# Fitting a nanobody to a strand edge on a DUF1952 protein

An exposed β-strand poses a chemical problem: its backbone offers hydrogen bonds with strict geometry, while the side chains around it mix greasy surface with charge. Such a site, bordered by a helix and loops, was the subject here, on a DUF1952 domain-containing protein from Chloroflexota.

Target: MFERIVRGIPLWLFREYIEQIGAEGKDDGWLHGEGWRARLTQIEDFEIGSLRVGQVRLEFEGEADSVAGAMAALEPKLMRGGG

Starting nanobody: QVQLQESGGGLVQAGGSLRLSCATSTHTLSSYIFAWFRQAPGKEREFVAVLIPFLGKIDYANSVKNRFTISRDNAKNTVYLQMNSLKPEDTAVYYCAAEHLLTTTDVDGRFANWGQGTQVTVSS

Folding the sequences together gives this model.
Amino acid sequence: MFERIVRGIPLWLFREYIEQIGAEGKDDGWLHGEGWRARLTQIEDFEIGSLRVGQVRLEFEGEADSVAGAMAALEPKLMRGGG
Amino acid sequence: QVQLQESGGGLVQAGGSLRLSCATSTHTLSSYIFAWFRQAPGKEREFVAVLIPFLGKIDYANSVKNRFTISRDNAKNTVYLQMNSLKPEDTAVYYCAAEHLLTTTDVDGRFANWGQGTQVTVSS
């Protein structure tokens, strides 16, 4: 299992990204893919100056190769490219 | 992780201008939040400016609004602080700071990555 904190992506959109890479929600509060599951938790905002930026904790569990593949598919969606 | 190196500080008379540069080791500035902080002798470090490229957001401390401008050059992997209408009160060591959009740790400060600082001295 490993964890990331992601800034600037609202929880609902983050969930959509995880579903786009092959997950379904279950009654246990996790999004389940093949060989892996992910959990998203809204946490306290990142604050700087007068700006507040949402933060979401991402937890991954599962087979190492499956989790690595899921994260590799997810990262481009999270980065969104600003430049 | 990301390495930051400030430059462009120096001695300038009140009313003058300086541009600080923050050279970064990343080729993807859009994956980071960048900020400038400053610390005068005997004072706590204070926020100056922030740039959040992936949200298109910029903010400034009230004391520097309309005088300072934060910007970036993606081709040079560099963040800038243009400082105009400088006052003696702006005298400080200026630090560039960065925080990745993805992080594995929550450190006590908001930023995990800091440059070494560059001295700005504004004479009366």

All structures and outcomes were computed, and none was tested experimentally. Numbering is sequential along each chain, not by an antibody scheme. Swaps are always in the binder, and target residues are marked as such. Each step began from the best design so far.

## CDR3 and the target's N-terminal strand

The first step was F54I+L101F+L102G+F111T. F54 had rested on target R7, L101 on target R7 and M79, L102 on target V6 and M79, and F111 on target F46 and I48. If these swaps were made, the prediction ran, the binder would bind worse. The pose shifted, I54 and T111 found no steady partner, and backbone bonds to target I5 and R7 vanished. Lost hydrophobic bulk may have contributed.

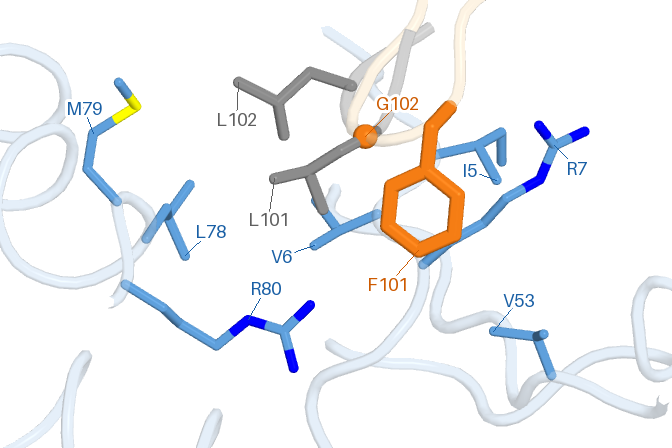
L101F and L102G near target V6, R7 and M79, with old side chains gray, new ones orange and target residues blue. The close-ups each come from a single predicted structure, whose polar contacts are dashed; the text counts only contacts that most of the models share.

R110N changed a CDR3 residue that only grazed target F46. In the model, it neither helped nor hurt binding. N110 was equally peripheral, suggesting that the charge mattered little.

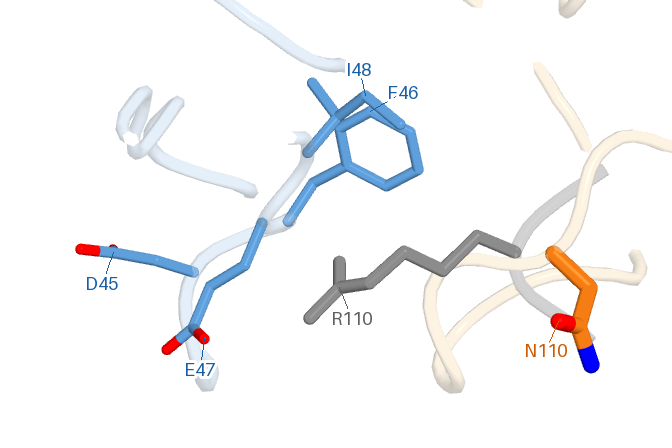
R110N beside target F46 and E47.

In D59N+L101P+T104I+F111Y, D59 had hydrogen-bonded to target S50, L101 had paired with the backbone of target R7, T104 had brushed target E3 and R4, and F111 had covered target F46 and I48. Grafting these swaps on greatly loosened the predicted grip. No reliable pose emerged. Proline lacks the amide hydrogen used in strand pairing, making it one plausible culprit.

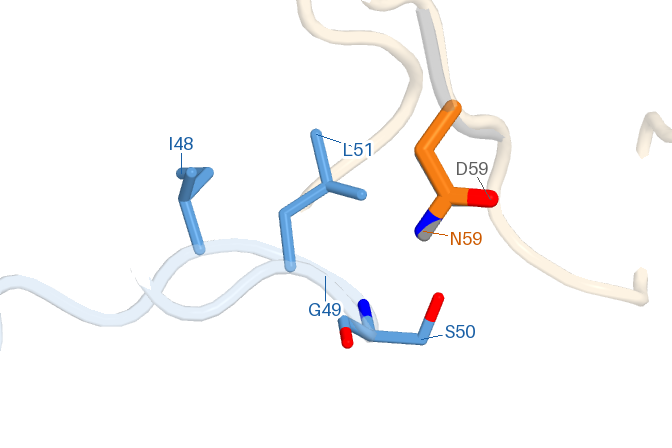
D59N near target S50 and L51, with the variant laid onto the earlier design's pose.

I33N+F54I+L101I+T104I altered residues touching target F46 (I33), R7 (F54 and L101) and, faintly, E3 and R4 (T104). The variant was predicted to bind far worse. It had no dependable placement, so contacts could not explain why.

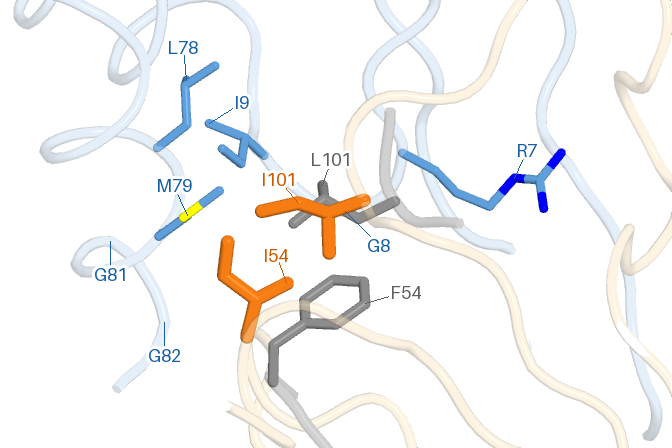
F54I and L101I near target R7, G8 and M79.

T103S removed a methyl group from a residue that lay against target I5 and bonded to its backbone. For this variant, the computed interface bound better, and it became the best design so far. S103 kept the bond, while E99 gained contact with target F46 and L102 with target E75. The smaller side chain perhaps let the loop settle.

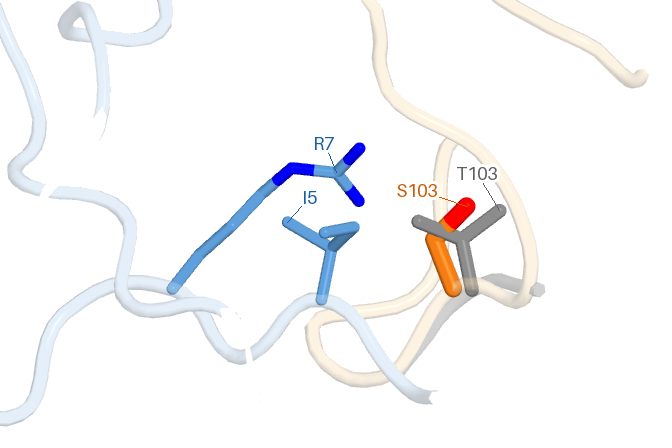
T103S beside target I5 and R7.

## Around target F46 and the CDR2 contacts

F111H replaced the ring lying on target F46 and I48. With this swap, the binder was expected to bind far worse. H111 made no lasting contact, and a salt bridge from binder D106 to target R57 disappeared. A smaller, more polar ring evidently suited this greasy patch poorly.

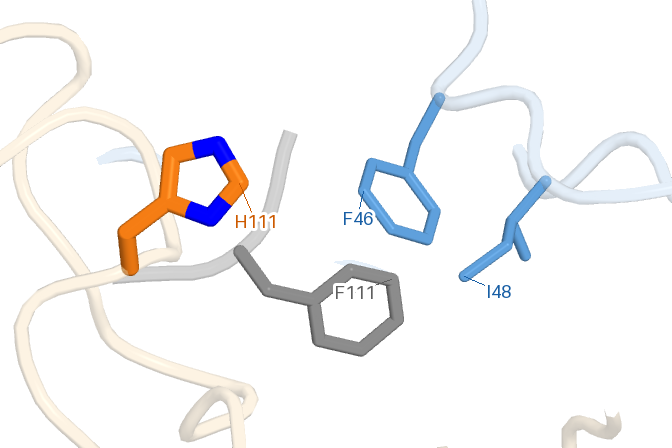
F111H beside target F46 and I48.

D59F+L101Q+L102D+V107L changed the partners of target S50 (D59), R7 (L101) and V6, E75, L78 and M79 (L102), plus V107, which skimmed target R7, F46 and Q55. The combination badly hurt predicted binding, leaving no trustworthy pose. Burying aspartate among hydrophobic residues could be costly, as could losing D59's hydrogen bonds.

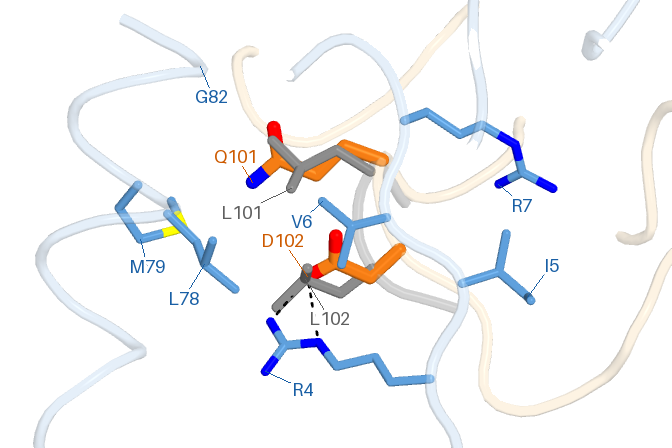
L102D and L101Q near target V6, R7, L78 and M79.

T105N altered a residue in glancing contact with target I5 and R7. Adding it left the modelled grip about unchanged, and it was not kept. N105 still brushed target I5, and E99's loss of contact with target F46 apparently cost little.

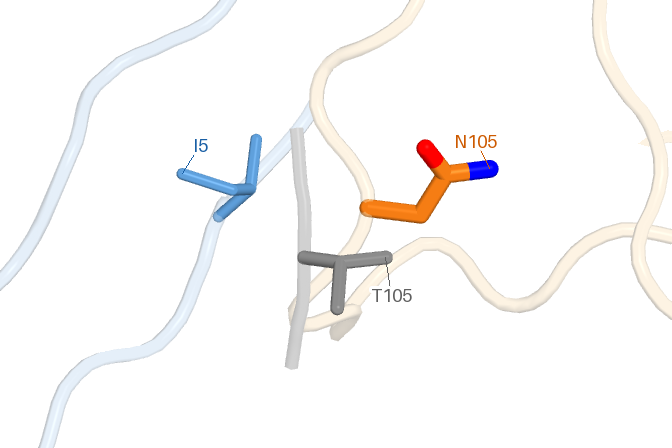
T105N beside target I5.

I33T changed the CDR1 residue pressed against target F46. The variant probably bound worse, according to the model. T33 hardly reached the ring, and both E99's salt bridge and H100's hydrogen bond to target R7 were lost. Isoleucine may have braced that network.

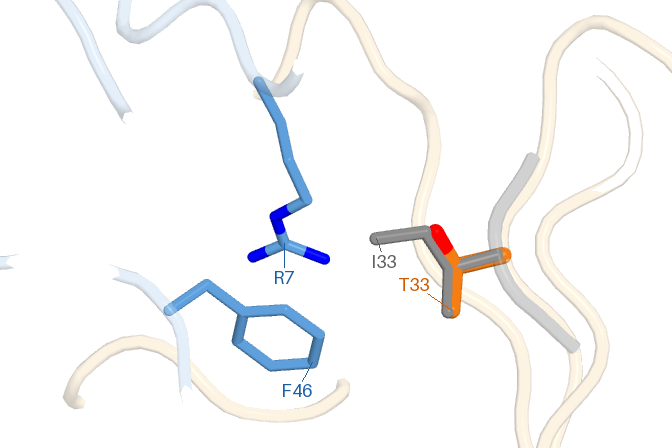
I33T near target R7 and F46.

I33V+F54V+L55F+L101Y resized residues touching target F46 (I33), R7 and G81 (F54), V53 (L55), and R7 and M79 (L101). The interface was predicted to bind far worse. Without a credible pose, the cause remained unresolved.

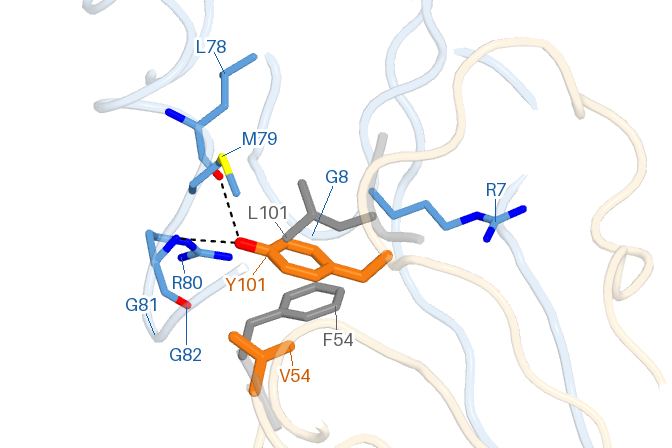
L101Y and F54V near target R7, M79 and G81.

## The rim and the target helix

T104S trimmed a residue resting on target R4. The prediction was that the binder would bind about equally well, and the swap was set aside. S104 only skimmed target E3 and R4, so the methyl contact seemed dispensable.

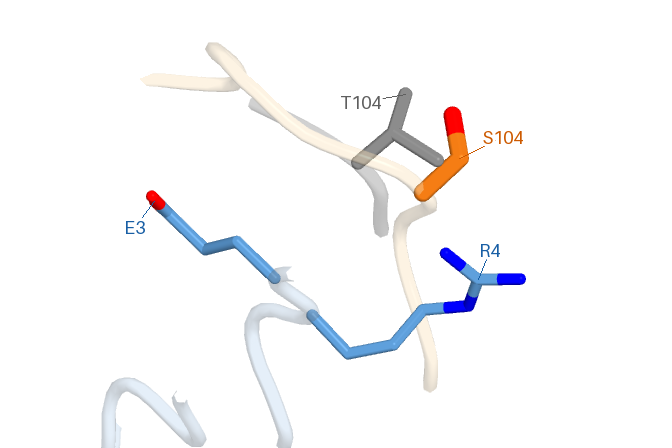
T104S beside target E3 and R4.

G109N added a side chain where glycine had scarcely met target F46 and E47. Computed binding was neither helped nor hurt, and glycine stayed. N109 touched target F46 and bonded to the backbone of target E47, but an exposed hydrogen bond may merely replace one to water.

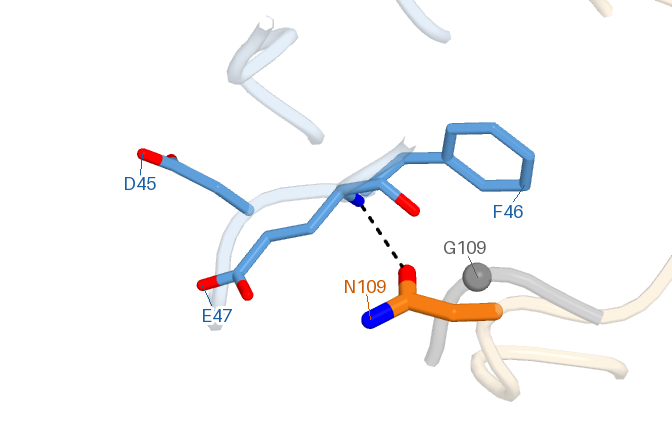
G109N beside target F46 and E47.

In F54R+L102I+T104S+V107S, F54 had touched target R7 and G81, L102 target V6, E75, L78 and M79, and T104 target R4, while V107 had been marginal. Grafting the set on improved the predicted grip, making this the best design so far. R54 lay against target I9 and hydrogen-bonded to the backbone of target L78 and R80. I102 traded target E75 for R4, and V50 reached target L51. Arginine suits the free carbonyls at a helix end, though no swap could be credited alone.

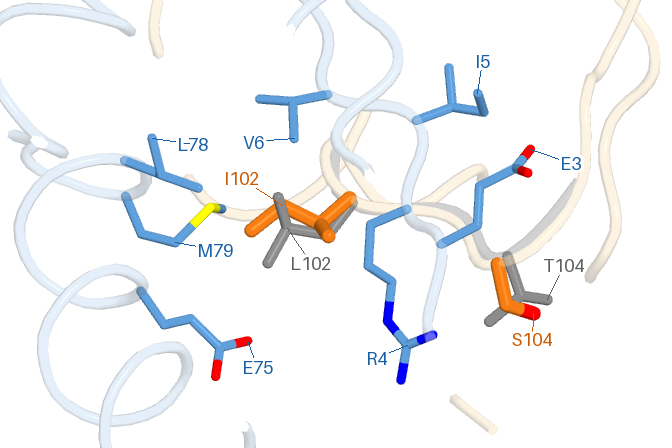
L102I and T104S near target R4, V6, L78 and M79.

G109N was tried on this new background, where glycine still grazed target F46 and E47. The variant probably bound about equally, by prediction, and was not retained. The bond to target E47 formed again, apparently with little net benefit.

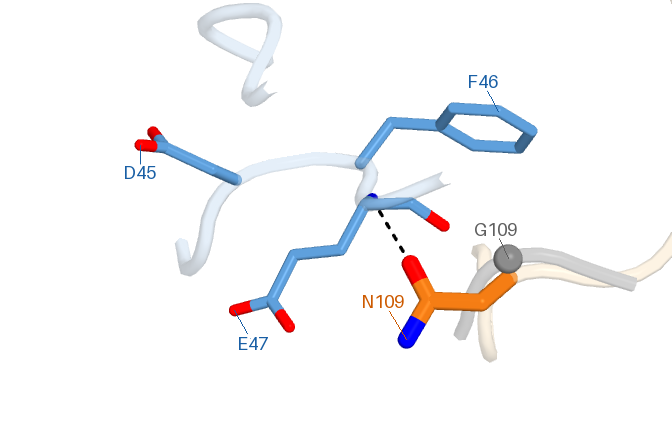
G109N near target D45, F46 and E47.

## CDR3 along target I5 and V6

In I102L+S103N+S104T+G109N, I102 had nestled among target R4, V6, L78 and M79, S103 had paired with target I5, and the other two had been peripheral. This interface bound far worse in the model. The backbone bond to target I5 passed to T104, N103 turned to target R4, and L102 left target V6. The loop seemed to have slipped out of register.

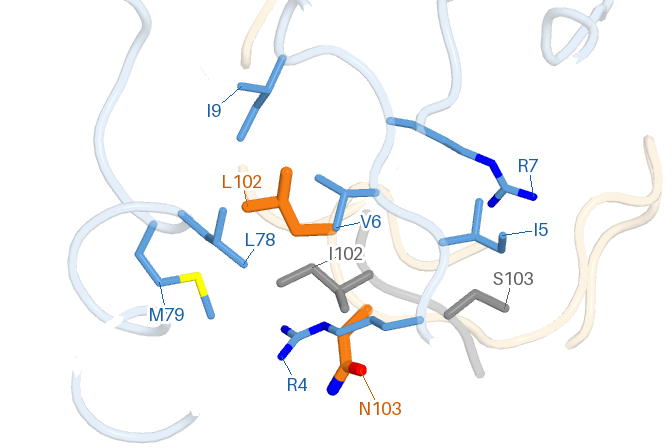
I102L and S103N near target R4, I5, V6 and M79.

D59N+S103G+S104T+D106I changed the hydrogen-bonding partners of target S50 (D59) and I5 (S103), plus light contacts with target E3 and R4 (S104) and I5 and I43 (D106). With these swaps, the binder was expected to bind worse. Those hydrogen bonds survived and I106 added packing, although V50 lost target L51. The contacts did not clearly explain the decline.

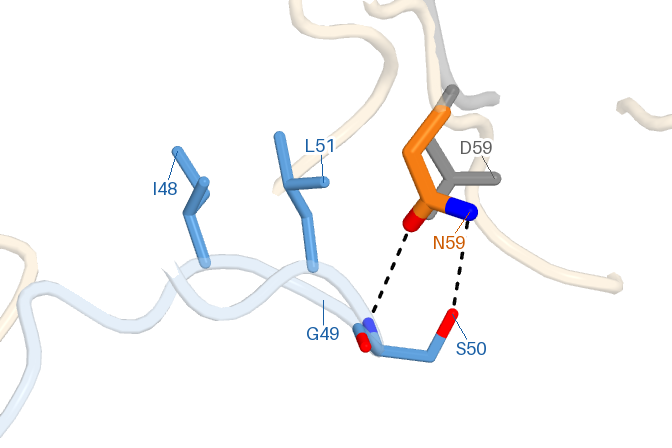
D59N beside target S50 and L51.

S103Y put a large ring on the residue paired with target I5. It hurt predicted binding severely. Y103 swung toward target M79, S104 took over the backbone bond, and I102 lost target R4. Bulk here likely forced the strand out of register.

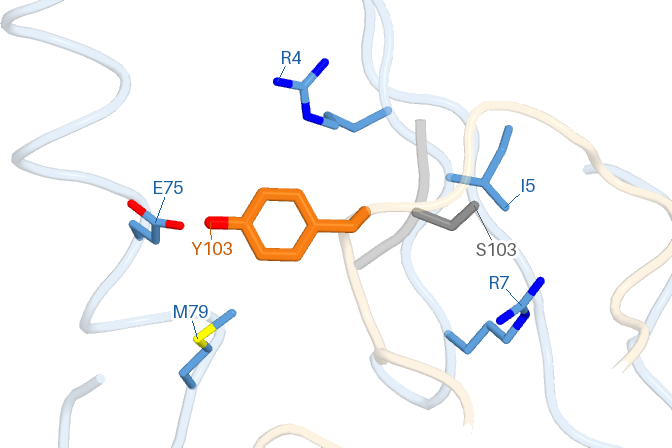
S103Y near target I5 and M79.

In L101V+S104G+R110V+F111I, L101 had paired with target R7, F111 had covered target F46 and I48, and S104 and R110 had made only faint contact. Adding the set loosened the modelled grip. V101 kept its backbone bond, but I111 reached only target I48. Uncovering target F46 was a plausible cause.

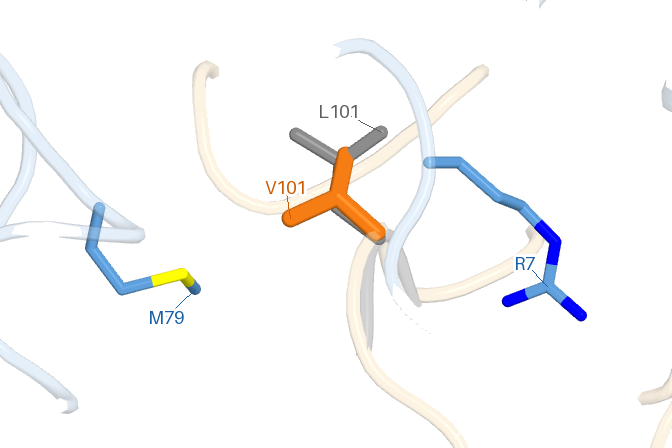
L101V beside target R7 and M79.

I102P+S104T+D106N+G109N changed the residue seated against target R4, V6, L78 and M79, along with three lightly touching rim residues. The variant was predicted to bind far worse. The pose moved, P102 landed on target I9 and G81, I33 left target F46, and R54 lost target I9 and L78. Proline may have disrupted the strand geometry.

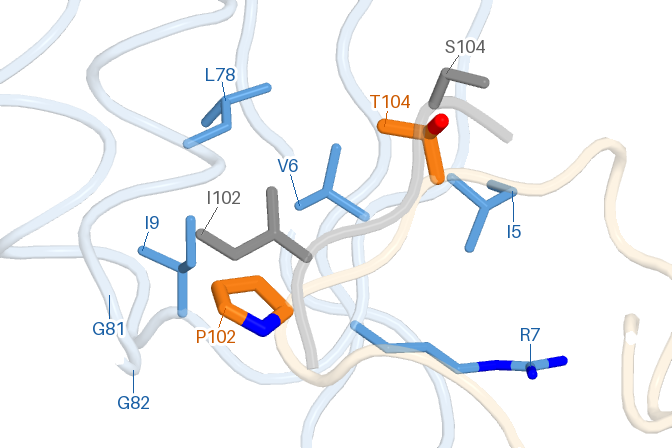
I102P and S104T near target V6, I9 and L78, with the old binder laid onto the new pose.

## The whole interface

The best design overall carried F54R+L102I+T103S+T104S+V107S. It was predicted to bind far better than the start, with moderate confidence in the modelled interface.

Final nanobody: QVQLQESGGGLVQAGGSLRLSCATSTHTLSSYIFAWFRQAPGKEREFVAVLIPRLGKIDYANSVKNRFTISRDNAKNTVYLQMNSLKPEDTAVYYCAAEHLISSTDSDGRFANWGQGTQVTVSS

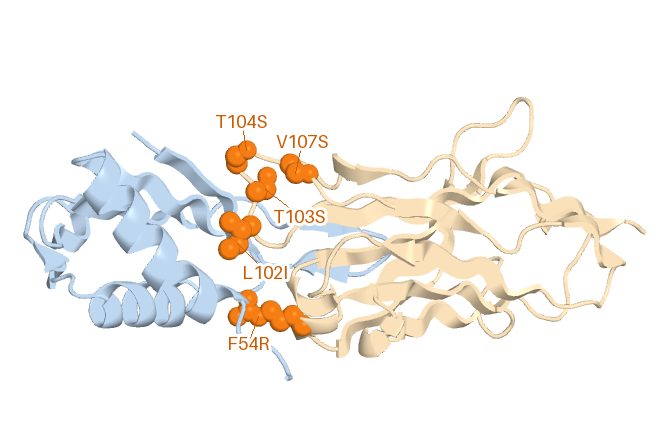
The final complex, with the target pale blue, the binder pale orange and side chains that differ from the start as orange spheres.

The predictions favored a CDR3 paired in register with the target strand: binder L101 bonded to target R7, a small serine at 103 opposite target I5, and an aliphatic residue at 102 against target V6, L78 and M79. Binder E99 and H100 further secured target R7.

They also favored hydrophobic cover for target F46 and I48, especially from binder I33 and F111. The best design added framework F47 and CDR2 V50, I52 and L55 along target I48 to V53, with D59 bonded to target S50 and R54 at the helix end. Single polar swaps at binder 104, 105, 109 and 110 made little predicted difference. The models argued against bulk at 103 and smaller or more polar residues at 33 and 111. On weaker evidence from combined swaps, they also argued against proline at 101 or 102 and aspartate at 102.